# Reading substitutions in a nanobody against a Roadblock/LAMTOR2 protein

The starting design is a nanobody with no dependable predicted position on its target, a Roadblock/LAMTOR2 domain-containing protein from Gammaproteobacteria.

Target sequence: MTEKTELVLKRKVVEGHLSHLLDSNDAVYAVLLSSIDGHAIANKAKGEFTDSKLAAMTSSCLALGEKIALEAKQNNCDFVIIQNEDGYLTLKRIGKKLVLSALANKSVNLGMLLSATRNTAESFQKEVGL

Starting nanobody: DVQLVESGGGLVQPGGSLRLSCAASGFTISLYVMGWFRQAPGKEREFIGAISVPSGITYYAVSEKGRFTISRDNSKNTLYLQMNSLRPEDTAVYYCAASSTKRWIILQDSFGYWGQGTLVTVSS

Folding the sequences together gives this model.
């Protein structure tokens, strides 16, 4: 499955959506679009940001989330929130193929982060026809 | 020396069909994601579609809507674009391109090898 190209994206479209999410709140400091098989596609960040390990780890996190949701009889895992000592991560599945991640420091309103992540994912999905 | 050479362009009437060829030398096309792009006068280059490696699964831009078909002949190291039901707005220079990236999802600017293009004019 990992050797077929199923989607060819325009960089300007991807980066436009990522920039919109990054700029949605001062506390959001990095955003990442990756494939569900663990490859980084593009990122936007307010500082240095290496995305390759995070892309792989978010794929594994969602896969584990799917198994946990099934065991809990809650069907598909669509959204993961990781609350940490110094910040938050949101991971939102886009269709069957993509993961949108947002990284924010502790000052963010979590409801706003969730809403912004969801809205960006839905807008992107609609624009690229997923 | 890597080279892509498109051919088969020309003048065609609306509603007609045309098959473009892209002959590759200096590399084996079955090892690369191959794609077709076009550029109309005064417009940005537009992605048409691509064919994957190694399986040869095709992907097309949403705007294409089924009039174009990408194929390849590995024994001839040649990529094809079959264009049907041609319209005046299909008038453009058509380019074939290659990307060494073998991923499920790629960006259009990952295509790093380009031909010189072949002109297709759709006009009465």
């Amino acid at each position: 499955m990992t050797e077929k190209t199923e989607l060819v994206l325009k960089r300007k479209v991807v980066e436009g959506h990522l920039s919109h999410l990054l700029d949605s709140n001062d506390a959001v400091y990095a955003v990442l679009l990756s494939s569900i098989d663990g490859h980084a596609i593009a990122n936007k960040a307010k500082g240095e940001f290496t995305d390759s390990k995070l892309a792989a780890m978010t794929s594994s996190c969602l896969a584990l989330g799917e198994k946990i949701a099934l065991e809990a009889k809650q069907n598909n895992c669509d959204f993961v929130i990781i609350q940490n000592e110094d910040g938050y991560l949101t991971l939102k599945r886009i269709g069957k193929k993509l993961v949108l991640s947002a990284l924010a420091n502790k000052s963010v309103n979590l409801g706003m982060l969730l809403s912004a992540t969801r809205n960006t994912a839905e807008s992107f999905q609609k624009e690229v026809g997923l | 020396d890597v080279q892509l050479v498109e051919s088969g362009g020309g003048l065609v009437q609306p509603g007609g069909s045309l098959r473009l060829s892209c002959a590759a030398s200096g590399f084996t096309i079955s090892l690369y994601v191959m794609g077709w792009f076009r550029q109309a006068p005064g417009k940005e280059r537009e992605f048409i579609g691509a064919i994957s490696v190694p399986s040869g699964i095709t992907y097309y831009a949403v705007s294409e809507k089924g009039r174009f078909t990408i194929s390849r002949d590995n024994s001839k190291n040649t990529l094809y674009l079959q264009m049907n039901s041609l319209r005046p707005e299909d008038t453009a220079v058509y380019y074939c391109a290659a990307s060494s990236t073998k991923r499920w999802i790629i960006l259009q600017d990952s295509f790093g090898y380009w031909g010189q293009g072949t002109l297709v004019t759709v006009s009465s």

The structures and the direction of every change in binding come from computation, and no measurement has confirmed them. Residues are numbered sequentially along each chain, not by an antibody scheme. Each mutant is built from and compared with the working design, the best one so far.

## R103T

What happens when the binder's Arg103 in CDR3, whose contacts cannot be assigned, becomes a short, uncharged threonine?

The mutant comes out behind in the prediction. It has no reliable placement either, so contacts cannot explain the loss.

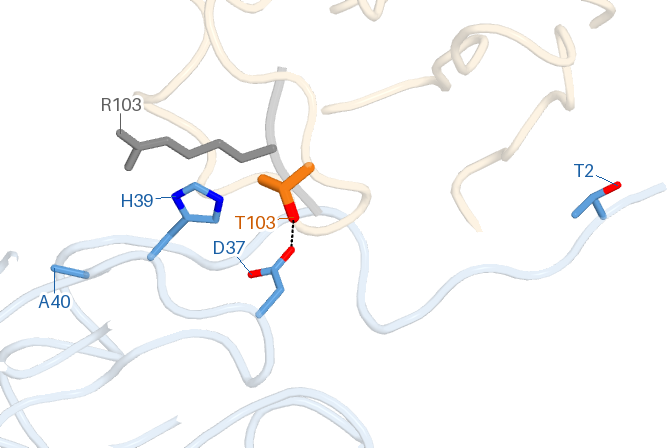
R103T is shown with the old side chain in gray, the new one in orange, and target Thr2, Asp37, His39 and Ala40 in blue. Here and below, any dashes link polar atoms that lie close in one sampled model; the description keeps to bonds found in a majority of the models.

## I106V

The binder's Ile106, also in CDR3, has no established partner. Does trimming one carbon to make valine matter?

It does: the prediction puts valine behind. The binding position remains uncertain, so a need for the larger hydrophobic side chain is only a guess.

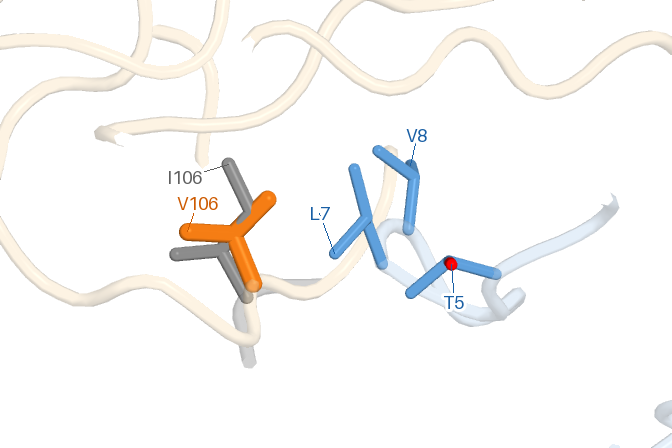
I106V appears beside target Thr5, Leu7 and Val8.

## Q108M

How does methionine fare in place of the binder's Gln108, another CDR3 residue with unknown contacts?

It comes out behind in the prediction. A polar amide has become a nonpolar thioether, but neither complex is defined well enough to show why that hurts.

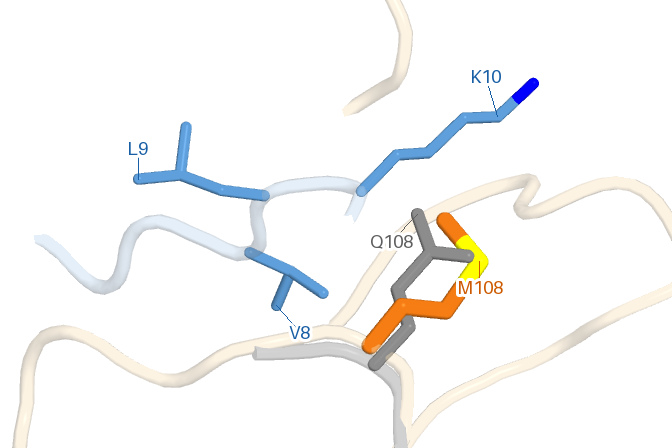
Q108M is drawn with target Val8, Leu9 and Lys10.

## A50L

Ala50 lies in the binder's CDR2, with no assignable contacts. What does a larger leucine do there?

The predicted result falls behind the working design. The added bulk brings no settled placement, and the cause remains open.

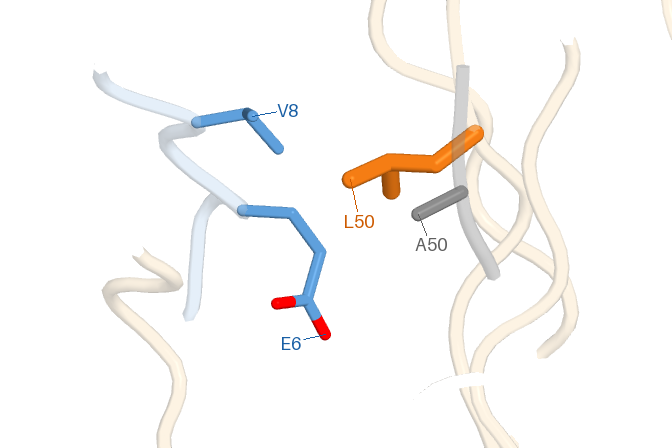
A50L is shown near target Glu6 and Val8.

## A50W

What if the same Ala50 becomes an aromatic tryptophan?

This mutant also comes out behind in the prediction, still without a trustworthy position. Both larger residues lose to alanine, which may mean that room is limited here. The starting sequence remains the working design.

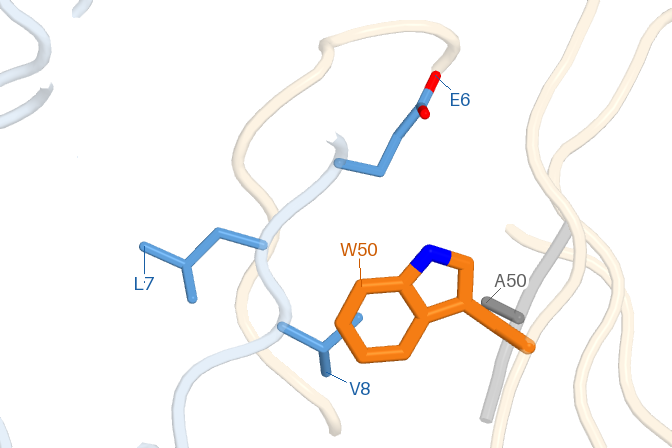
A50W appears with target Glu6, Leu7 and Val8.

## W104K

The binder's Trp104 in CDR3 likewise has no defined partners. What follows when its rings give way to a flexible, positively charged lysine?

The mutant comes out far ahead in the prediction and becomes the working design. The nanobody now takes a definite position: Lys104 rests against target Glu6, and its backbone hydrogen-bonds to that of Leu7, in a target strand. A slender, positive side chain plausibly suits the acidic neighbor better than a bulky indole, although no salt bridge is seen.

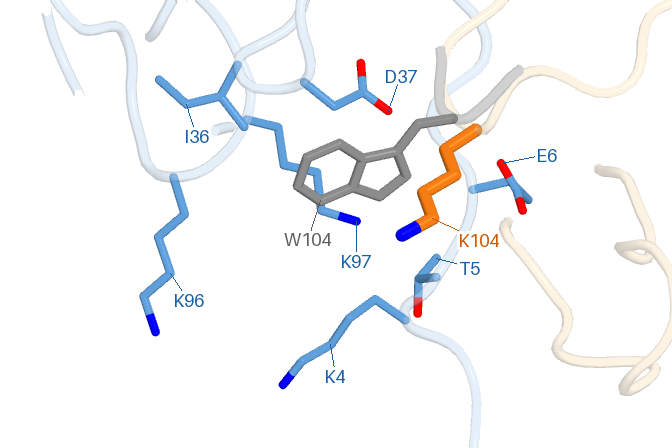
W104K is shown among target residues including Lys4, Thr5, Glu6 and Asp37.

## L31T

Leu31, in the binder's CDR1, makes no consistent contact with the target. Does a polar threonine change anything?

The two come out about level in the prediction, and leucine stays. Threonine finds no lasting partner either, which probably explains the indifference.

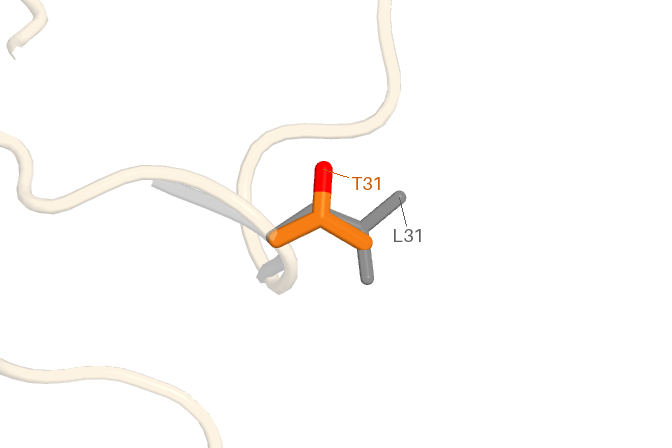
L31T is shown with no target residue near enough to draw.

## Q108I

The binder's Gln108 now lies against target Val8, Leu9 and Lys10, with a hydrogen bond between its backbone and that of Leu9. How does isoleucine compare?

Isoleucine comes out behind in the prediction. It keeps the backbone bond and the contacts with Val8 and Lys10 but loses the packing against Leu9. Since methionine also lost here, the position may prefer a polar amide to a hydrophobic side chain.

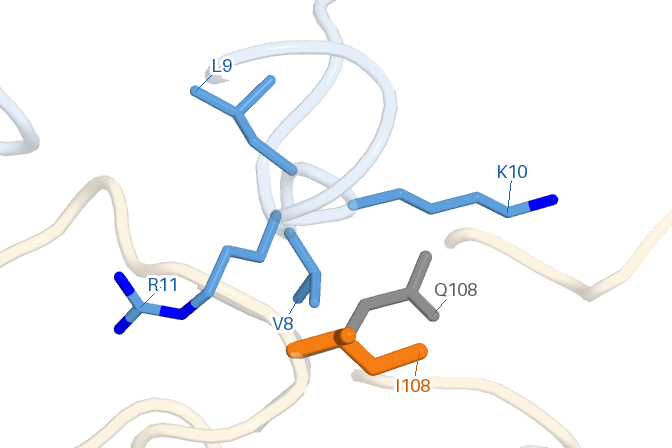
Q108I appears alongside target Val8, Leu9, Lys10 and Arg11.

## F111L

Phe111 in the binder's CDR3 only grazes target Val8. What is the effect of leucine in its place?

The prediction leaves this mutant far behind, and the nanobody no longer has a reliable placement. So light a contact hardly explains so large a loss. The ring may instead support the shape of CDR3 from within the nanobody.

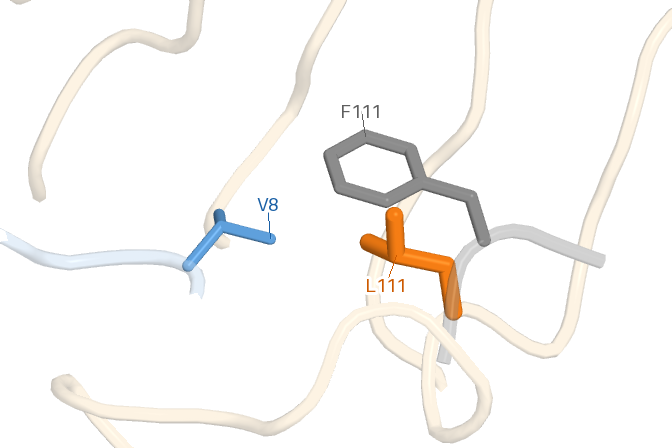
F111L is drawn with target Val8.

## K104G

The binder's Lys104 touches target Glu6 and bonds to Leu7, backbone to backbone. What happens with glycine, which has no side chain?

Glycine comes out far behind in the prediction, and the defined binding position is lost. Neither tryptophan nor glycine supports that position, so lysine seems to offer more than relief from bulk. Its reach and charge may matter, and glycine may also loosen the loop.

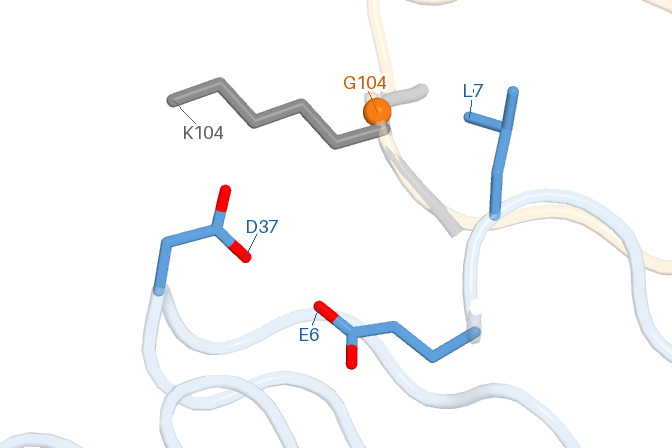
K104G is shown beside target Glu6, Leu7 and Asp37.

## L107Q

Leu107 of the binder's CDR3 nestles against target Leu9, Arg11 and Ile41. How does a polar glutamine of similar size fare?

It ends up far behind in the prediction, with no dependable placement from which to read contacts. Leu9, Ile41 and the aliphatic stem of Arg11 probably form a greasy patch that cannot satisfy an amide's hydrogen-bonding needs. The working design still carries only W104K.

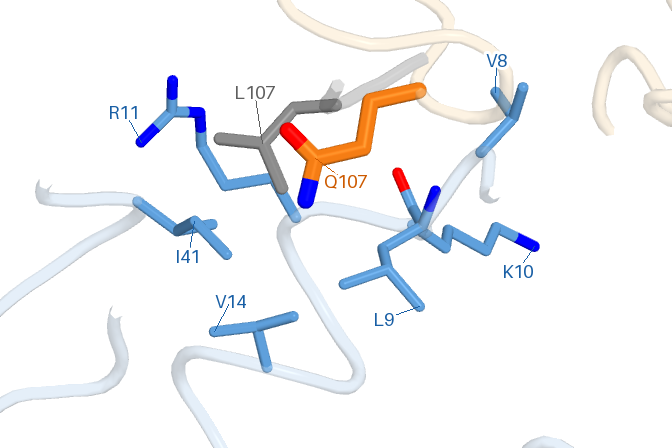
L107Q is laid onto the earlier design's pose, near target residues including Leu9, Arg11 and Ile41.

## I57S

The binder's Ile57 in CDR2 contacts Glu3, Lys4 and Thr5 in the target's N-terminal loop. What does a small, polar serine do there?

Serine comes out ahead in the prediction, making W104K/I57S the working design. Ser57 touches only Lys4, but the binder's Ser52 now meets target Lys4 and Thr5. Removing hydrophobic bulk may let this polar stretch settle more comfortably against CDR2.

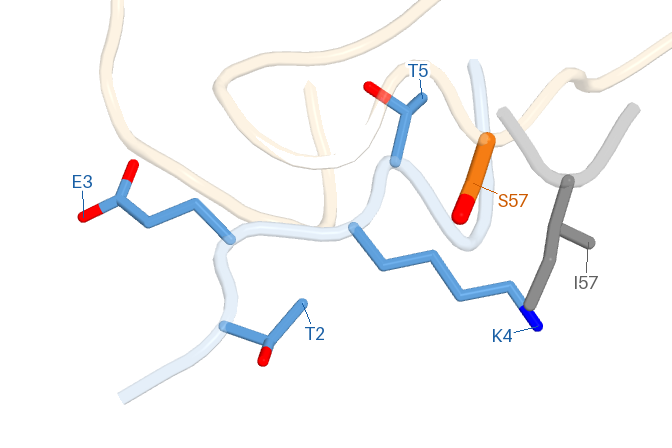
I57S appears with target Thr2, Glu3, Lys4 and Thr5.

## L31T on W104K/I57S

With CDR2 altered, the binder's Leu31 still has no regular partner on the target. Does threonine behave differently in this setting?

The prediction is again roughly level, and the substitution is not kept. Thr31 makes no persistent contact, consistent with a position outside the interface.

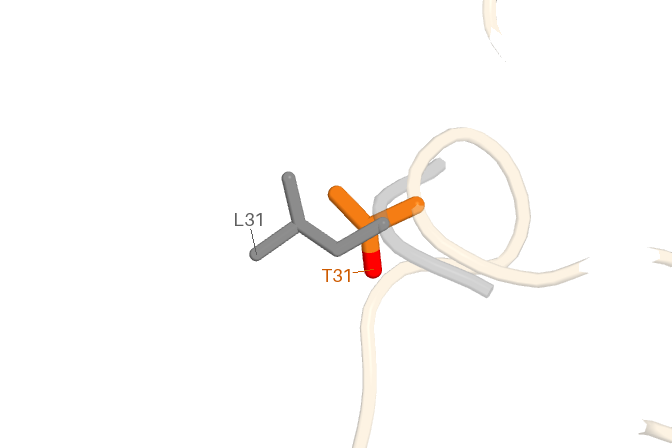
L31T is drawn without target residues, as none lies close enough.

## L107I

What if the binder's Leu107, still against target Leu9, Arg11 and Ile41, becomes its isomer isoleucine?

The mutant comes out about even in the prediction, so leucine is retained. Ile107 keeps Arg11 and Ile41 but gives up Leu9. Meanwhile the binder's Ile105 picks up target Leu9, and its Ile106 meets target Thr5. Set beside the glutamine result, this suggests that hydrophobic character matters more than exact branching.

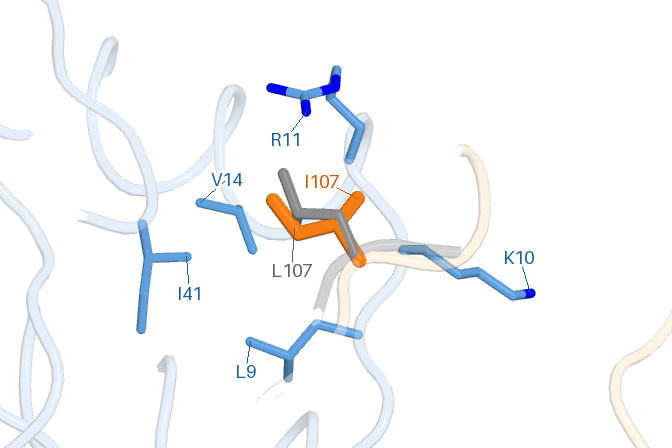
L107I is shown with target Leu9, Lys10, Arg11, Val14 and Ile41.

## V53G

Val53 in the binder's CDR2 brushes lightly against target Glu3 and Lys4. What comes of replacing it with glycine?

The mutant comes out far ahead in the prediction and is carried forward. The backbone of Gly53 hydrogen-bonds to target Thr2. The binder's Ser52 trades its packing against Lys4 and Thr5 for a hydrogen bond to Thr5, and its Tyr59 gains one to the backbone of target Val8. A contact between binder Lys104 and target Lys4 disappears. Glycine's small size and backbone freedom probably let CDR2 line up for these bonds.

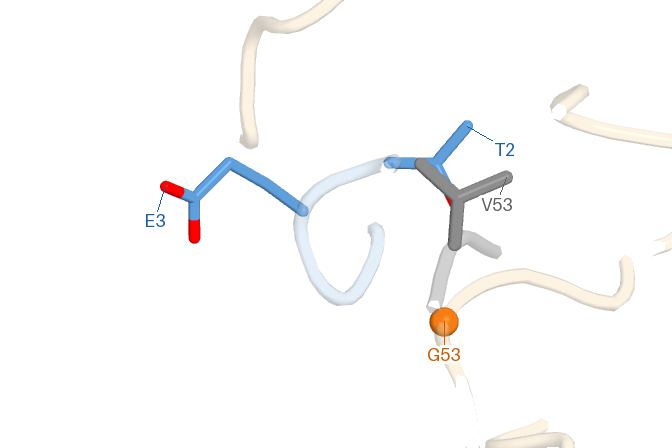
V53G appears beside target Thr2 and Glu3.

## W104K/I57S/V53G

The best design overall combines these three substitutions. It comes out far ahead of the start in the prediction, and its interface is modelled with confidence.

Final nanobody: DVQLVESGGGLVQPGGSLRLSCAASGFTISLYVMGWFRQAPGKEREFIGAISGPSGSTYYAVSEKGRFTISRDNSKNTLYLQMNSLRPEDTAVYYCAASSTKRKIILQDSFGYWGQGTLVTVSS

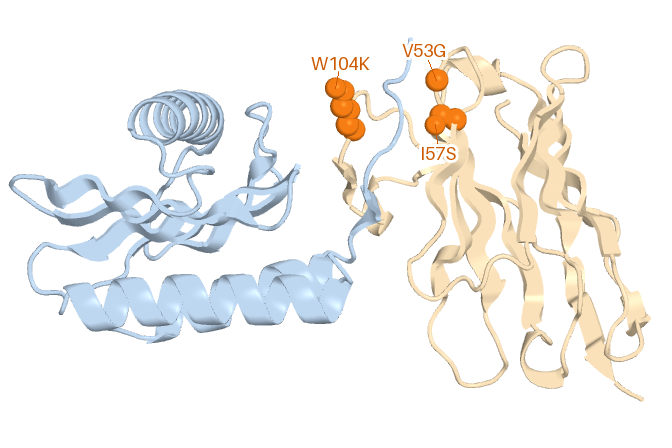
The whole final complex shows the target in pale blue, the binder in pale orange, and the W104K/I57S/V53G substitutions as orange spheres.

## What the target wants from a binder

The predictions favor a CDR3 that runs along the target's N-terminal strand, with binder residues 104, 106 and 108 making backbone hydrogen bonds to target Glu6, Leu7 and Leu9. Among the side chains tried, they prefer lysine at 104, isoleucine at 106 and glutamine at 108. Position 107 does best with a hydrophobic residue, leucine or isoleucine, facing target Arg11 and Ile41. Arginine, which lies against target His39, is preferred to threonine at 103.

In CDR2, the predictions favor small residues, Gly53 and Ser57, beside the target's polar N-terminal loop, with the binder's Ser52 and Tyr59 supplying hydrogen bonds.

Other modelled contacts are untested by substitution. The binder's Ile105 sits among target Leu7, Ser35, Ile41, Lys97 and Leu98, and its Phe47 meets target Val8. Salt bridges join binder Glu44 to target Lys12 and binder Asp109 to target Arg11.

The predictions most strongly disfavor tryptophan or glycine at binder position 104, glutamine at 107, valine at 53 and leucine in place of Phe111. Larger residues at 50 also lose, though they are tried only in the starting design, while leucine and threonine serve about equally at 31.